# Fitting a nanobody to a flavodoxin-like domain

The surface this nanobody covers is formed mainly by two helices and the loops that follow them, with nonpolar side chains and a tyrosine lying among acidic residues. It belongs to a flavodoxin-like domain-containing protein from Corynebacterium.

Target: MRPCLLVVHHSPTHTLRAATDTVLRAAEAAAAEINATLPAERHLEVRERDALEPDATELLGASALLFGTSANFGYISGALKHYFDSTYLQVTTDESYTARAVPFGYWIRGGYDTTGAQKAMDAITTGYGWTMASSPVCFTGDPVPHSDDLRALAENTVGAWYAALD

Starting nanobody: QVQLQESGGGLVQPGGSLRLSCAASGSTFSSDSVGWYRQPPGKQREWVATIFPWDRIWYADSVKGRFAISRDNAKNTVYLQMNDLKPEDTAVYYCNAKRDDRVSWGQGTQVTVSS

None of these binders has been made or assayed, so every structure and binding effect is a prediction. Numbering runs sequentially along each chain, not by an antibody scheme. Substitutions are always in the binder, and each mutant is built on and compared with the baseline, the best design so far.

## The CDR loops over the helices

Problem: Serine 33 in CDR1 hydrogen-bonds to target Tyr162, and arginine 56 in CDR2 forms salt bridges with target Glu33 and Glu155. What follows from changing serine 33 to asparagine and arginine 56 to leucine?

Solution: A predicted loss, with no reliable bound structure. Leucine cannot form salt bridges, which may contribute, but either substitution could be responsible.

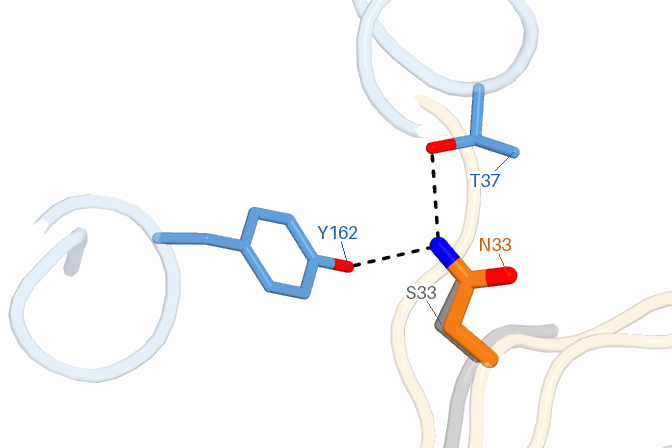
Serine 33 to asparagine beside target Thr37 and Tyr162, with the old side chain gray, the new one orange and target residues blue. These views use one predicted model apiece and draw its polar contacts as dashes; the discussion ignores those that don't recur across predictions.

Problem: Tryptophan 54 in CDR2 rests on target Glu33 and Thr37. Lysine 98 in CDR3 lies against target Tyr162 and hydrogen-bonds to the backbone there and at Leu165. How do tryptophan 54 to histidine and lysine 98 to tryptophan fare?

Solution: Predicted affinity decreases, and the binder's placement becomes uncertain. A rigid indole probably cannot reproduce lysine's backbone bonds.

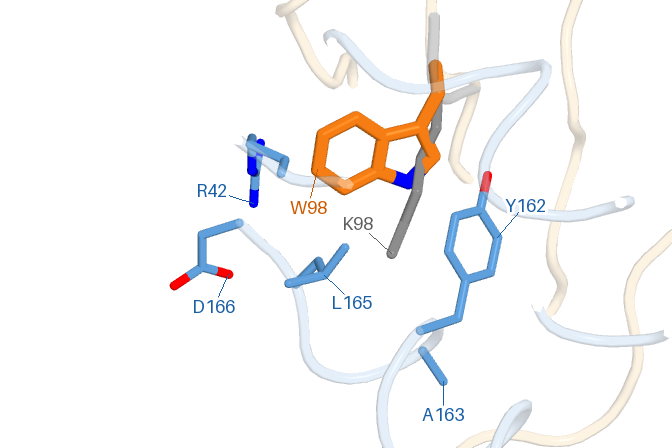
Lysine 98 to tryptophan, overlaid on the baseline pose, near target Tyr162 and Leu165.

Problem: With serine 33 on target Tyr162 and tryptophan 54 on target Glu33 and Thr37, what about serine 33 to arginine and tryptophan 54 to asparagine?

Solution: The mutant is less likely to bind, by the model. No dependable contacts emerge, though arginine may be too large for serine's place.

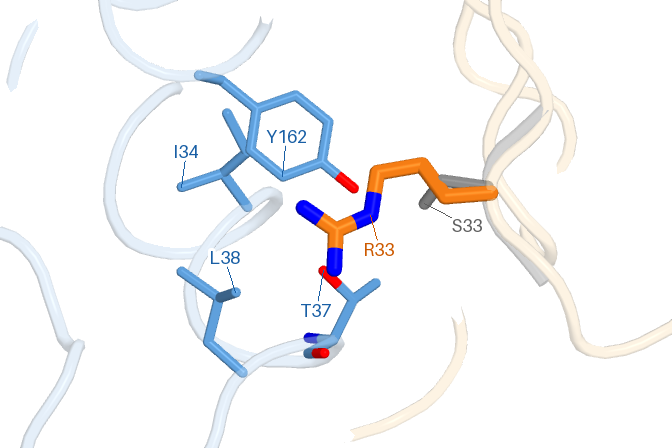
Serine 33 to arginine, overlaid on the baseline pose, near target Ile34, Thr37 and Tyr162.

Problem: Threonine 50 in CDR2 only grazes target Tyr162, as arginine 99 in CDR3 does target Thr37. What do threonine 50 to glycine and arginine 99 to lysine do?

Solution: They bring a predicted loss and an uncertain complex. Such faint original contacts do not explain the result.

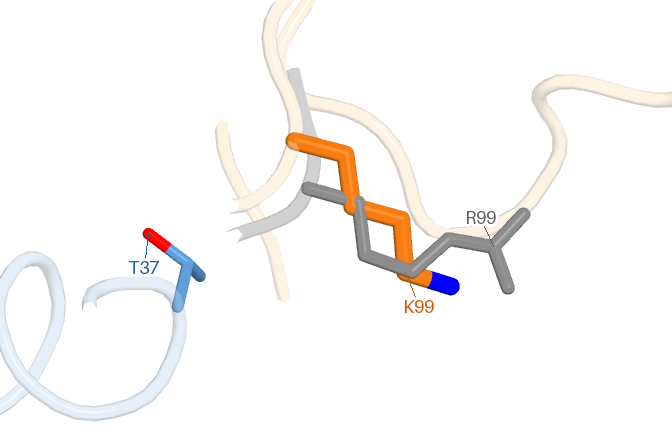
Arginine 99 to lysine beside target Thr37.

Problem: Aspartate 100 in CDR3 shares a backbone-to-backbone hydrogen bond with target Thr37, while tryptophan 54 covers target Glu33 and Thr37. What comes of tryptophan 54 to serine and aspartate 100 to methionine?

Solution: A large predicted gain, and both substitutions enter the baseline. Ser54 hydrogen-bonds to target Glu33. Met100 keeps the backbone bond and adds packing against target Leu38 and Pro39. Binder Phe52 and Trp58 now touch target Glu33, and binder Pro53 meets target Thr37, although binder Arg56 loses its salt bridge to Glu33. A hydroxyl plausibly suits the acid, and methionine the nonpolar loop residues, but their shares cannot be separated.

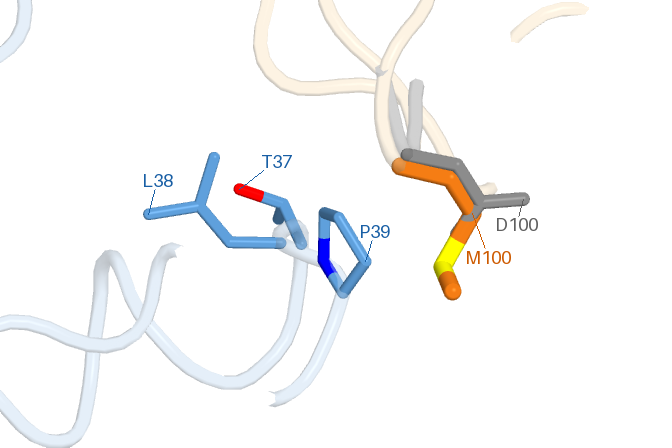
Aspartate 100 to methionine beside target Thr37, Leu38 and Pro39.

## Around target Tyr162

Problem: Serine 54 now bonds to target Glu33, and lysine 98 to the target backbone at Tyr162 and Leu165. What is the effect of serine 54 to valine and lysine 98 to arginine?

Solution: Predicted affinity decreases sharply, leaving no trustworthy structure. Valine lacks serine's hydroxyl, which is one possible cause.

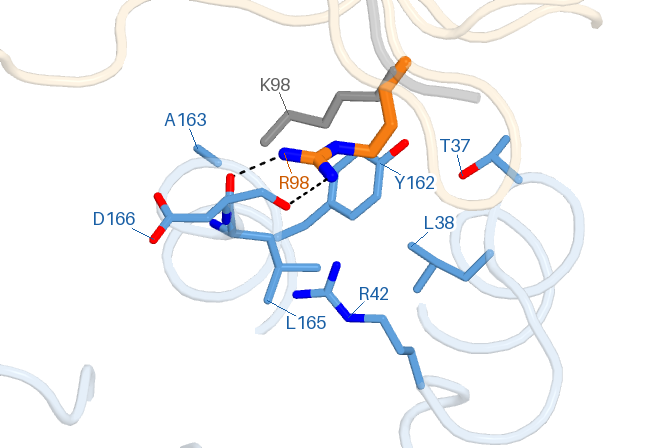
Lysine 98 to arginine near target Arg42, Tyr162 and Leu165.

Problem: Serine 33 contacts target Tyr162, while aspartate 101 in CDR3 just brushes target Pro39 and Arg42. How about serine 33 to arginine and aspartate 101 to phenylalanine?

Solution: A large predicted loss, without a settled placement. Crowding at position 33 is again plausible, though phenylalanine may contribute.

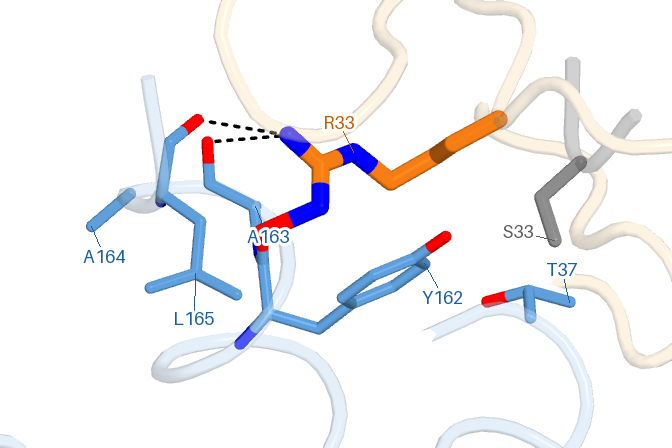
Serine 33 to arginine near target Thr37 and Tyr162.

Problem: Serine 33 hydrogen-bonds to target Tyr162, and arginine 99 skims target Thr37. What happens with serine 33 to isoleucine and arginine 99 to leucine?

Solution: Binding is less likely, by the model. Ile33 sits against target Thr37 and Tyr162 without the hydrogen bond, and Leu99 remains marginal. Binder Asp101 gains a salt bridge to target Arg42, but binder Phe52, Pro53 and Trp58 each lose some packing. This suggests that nonpolar bulk is a poor exchange for serine's hydroxyl.

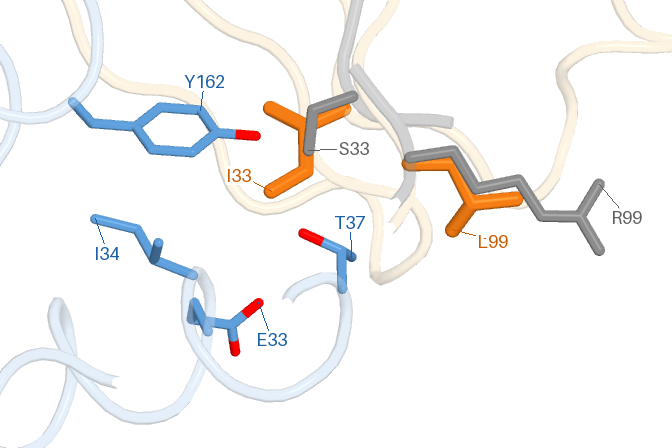
Serine 33 to isoleucine and arginine 99 to leucine near target Thr37 and Tyr162.

Problem: Phenylalanine 52 in CDR2 lies against target Glu33, Ile34 and Tyr162, sharing the last with serine 33. What results from serine 33 to aspartate and phenylalanine 52 to tyrosine?

Solution: Predicted affinity decreases steeply, and no clear complex emerges. Both add polarity near the target's tyrosine ring, where burying it may be costly.

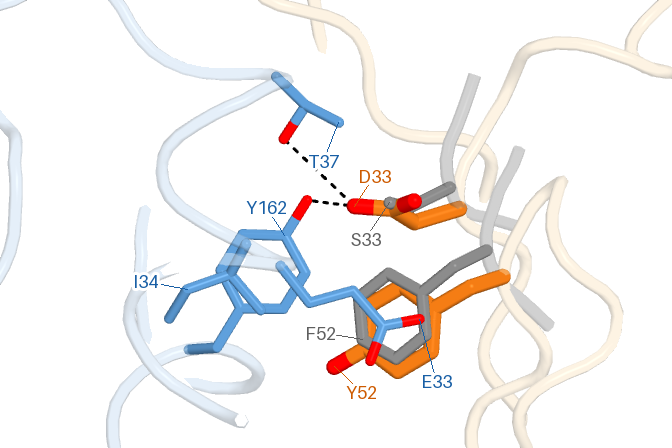
Phenylalanine 52 to tyrosine and serine 33 to aspartate near target Ile34 and Tyr162.

Problem: Phenylalanine 52 has those same partners, and valine 103 in CDR3 touches target Asp166. Where do phenylalanine 52 to isoleucine and valine 103 to alanine lead?

Solution: To a predicted loss. Ile52 keeps target Glu33 and Tyr162 but misses Ile34, and Ala103 makes no lasting contact. Binder Tyr37 and Trp58 trade some packing for bonds to the target backbone, and binder Arg56 regains its bridge to target Glu33. The lost packing may outweigh these polar additions.

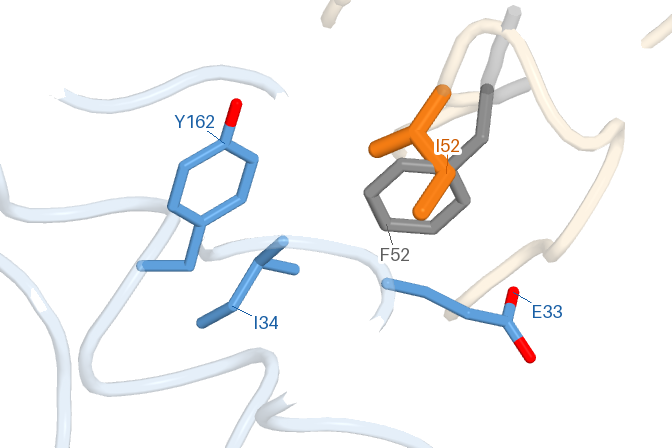
Phenylalanine 52 to isoleucine beside target Glu33, Ile34 and Tyr162.

Problem: Phenylalanine 52 and lysine 98 both lean on target Tyr162. What about phenylalanine 52 to tyrosine with lysine 98 to arginine?

Solution: The mutant is far less likely to bind, by the model, and cannot be placed reliably. Both mutants carrying Tyr52 fare badly, hinting that its hydroxyl fits poorly.

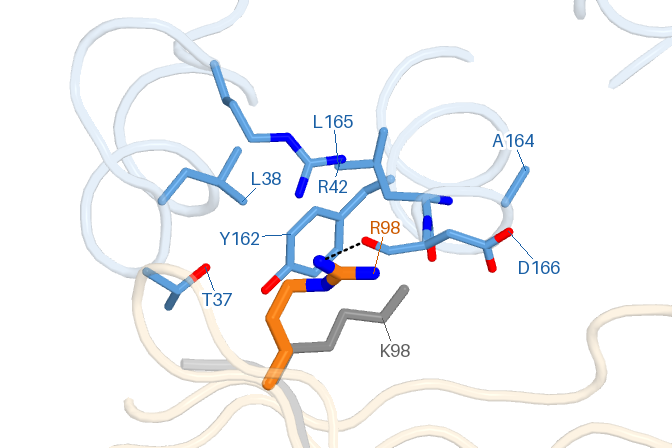
Lysine 98 to arginine near target Tyr162, Leu165 and Asp166.

## Across the helices to the target's tail

Problem: Tryptophan 58 in CDR2 spans target Ala30, Glu33 and Ile34 on one helix and Glu155, Val158 and Gly159 on the other. Methionine 100 lies on target Leu38 and Pro39. How do tryptophan 58 to glycine and methionine 100 to aspartate fare?

Solution: They give a large predicted loss and no dependable structure. Removing nonpolar surface from both places is the likely reason.

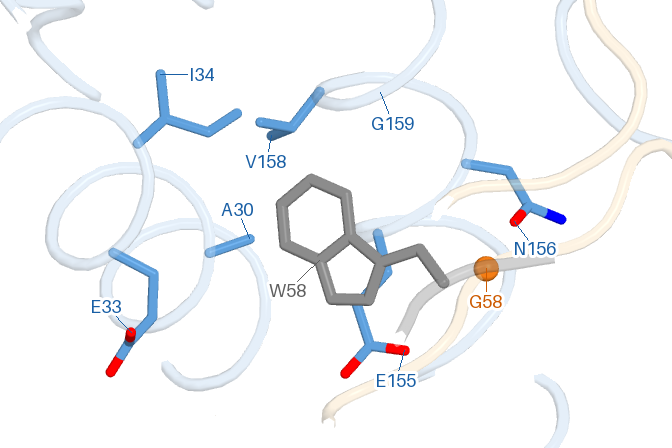
Tryptophan 58 to glycine near target Ile34, Glu155 and Gly159.

Problem: Tryptophan 58 bridges the helices, and lysine 98 bonds to the target backbone at Tyr162 and Leu165. What follows from tryptophan 58 to lysine and lysine 98 to alanine?

Solution: Predicted affinity decreases greatly, with the contacts unresolved. Lysine presumably cannot replace the broad ring, and alanine's side chain offers no hydrogen bonds.

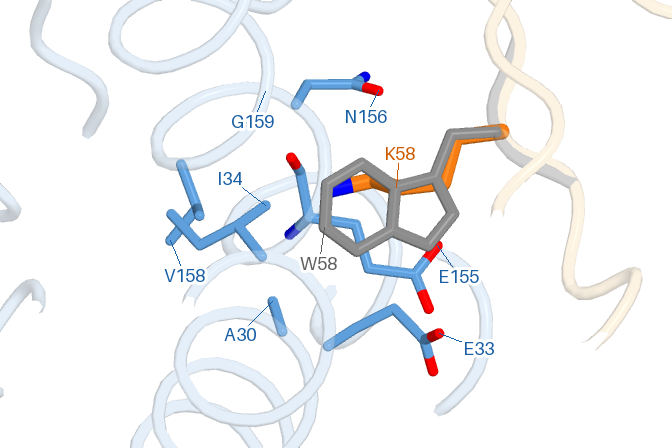
Tryptophan 58 to lysine, overlaid on the baseline pose, near target Ile34, Glu155 and Gly159.

Problem: Arginine 56 touches target Glu33 and pairs with target Glu155, while lysine 98 reaches the backbone of the target's tail. What do arginine 56 to glutamate and lysine 98 to aspartate do?

Solution: They cause a large predicted loss, with no credible placement. Both reverse a positive charge near acidic target residues, so repulsion is plausible.

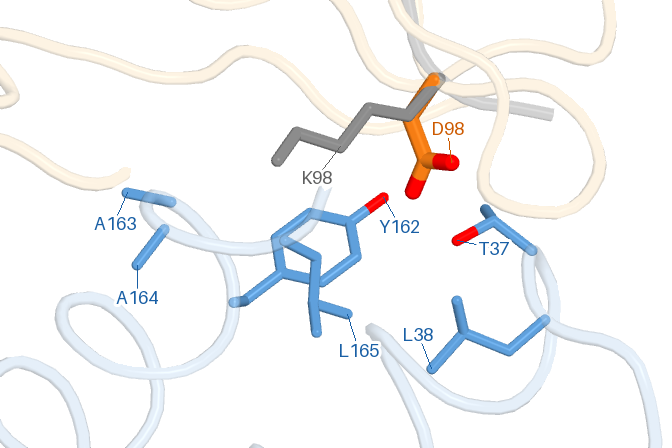
Lysine 98 to aspartate, overlaid on the baseline pose, near target Tyr162 and Leu165.

Problem: Phenylalanine 52 touches target Glu33, Ile34 and Tyr162, and lysine 98 bonds to target Tyr162 and Leu165. What comes of phenylalanine 52 to leucine and lysine 98 to arginine?

Solution: Predicted affinity increases greatly, and both join the baseline. Leu52 keeps phenylalanine's partners. Arg98 lies on target Tyr162 and hydrogen-bonds to the backbone of target Leu165 and Asp166, despite the nearby positive charge of target Arg42. Binder Thr50, Ser54 and Arg56 gain packing, while binder Tyr37 and Trp58 shed some.

This mutant differs from the one pairing Tyr52 with Arg98 only at position 52, so leucine is strongly favored over tyrosine there. Perhaps its compact shape lets the interface settle around arginine, but neither substitution is tried alone.

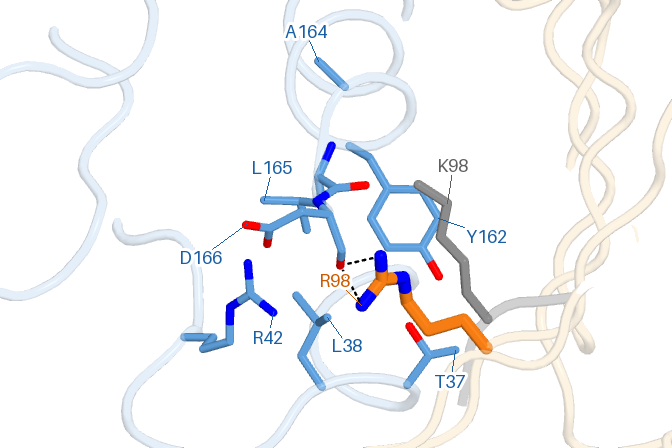
Lysine 98 to arginine near target Arg42, Tyr162, Leu165 and Asp166.

Problem: In this baseline, arginine 56 forms salt bridges with target Glu33 and Glu155. Tryptophan 58 covers target Ile34, Glu155, Asn156 and Gly159 and bonds to the Glu155 backbone. What happens with arginine 56 to leucine and tryptophan 58 to valine?

Solution: A large predicted loss. Leu56 touches target Ala30 and Glu33 without salt bridges, and Val58 reaches only target Glu155 and Gly159. Extra packing by binder framework residues Trp47 and Asp61 apparently cannot compensate.

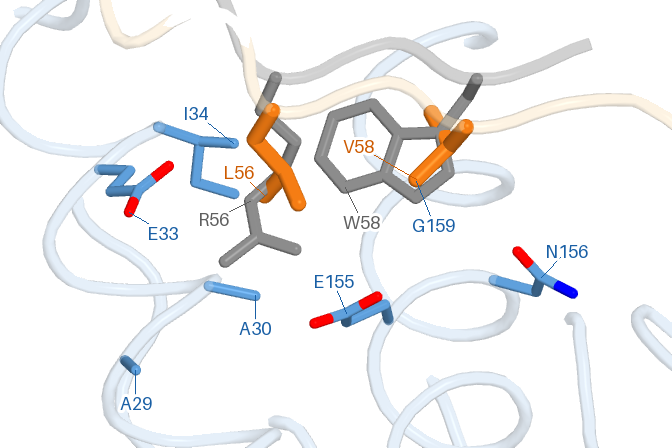
Tryptophan 58 to valine and arginine 56 to leucine near target Glu33, Glu155 and Gly159.

## The interface as a whole

The best design, far more likely to bind than the start by the model, carries phenylalanine 52 to leucine, tryptophan 54 to serine, lysine 98 to arginine and aspartate 100 to methionine.

Final nanobody: QVQLQESGGGLVQPGGSLRLSCAASGSTFSSDSVGWYRQPPGKQREWVATILPSDRIWYADSVKGRFAISRDNAKNTVYLQMNDLKPEDTAVYYCNARRMDRVSWGQGTQVTVSS

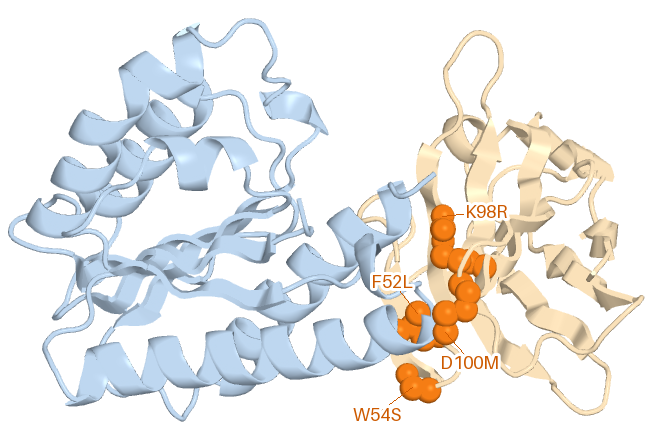
The final complex, with the target pale blue, the binder pale orange and side chains that differ from the start as orange spheres.

Because substitutions come in pairs, preferences at single positions are largely inferred. Around target Tyr162, the predictions favor a small hydroxyl at binder position 33 and leucine at 52, together with arginine at 98 reaching the tail's backbone. Along the helices, they favor binder Ser54 and Arg56 facing the glutamates, with Trp58 spanning the gap. At the loop holding target Leu38, they favor a flexible nonpolar side chain such as binder Met100.

The predictions argue against larger or charged residues at binder position 33, tyrosine or isoleucine at 52, loss of the positive charge at 56 or 98, and removal of the broad ring at 58.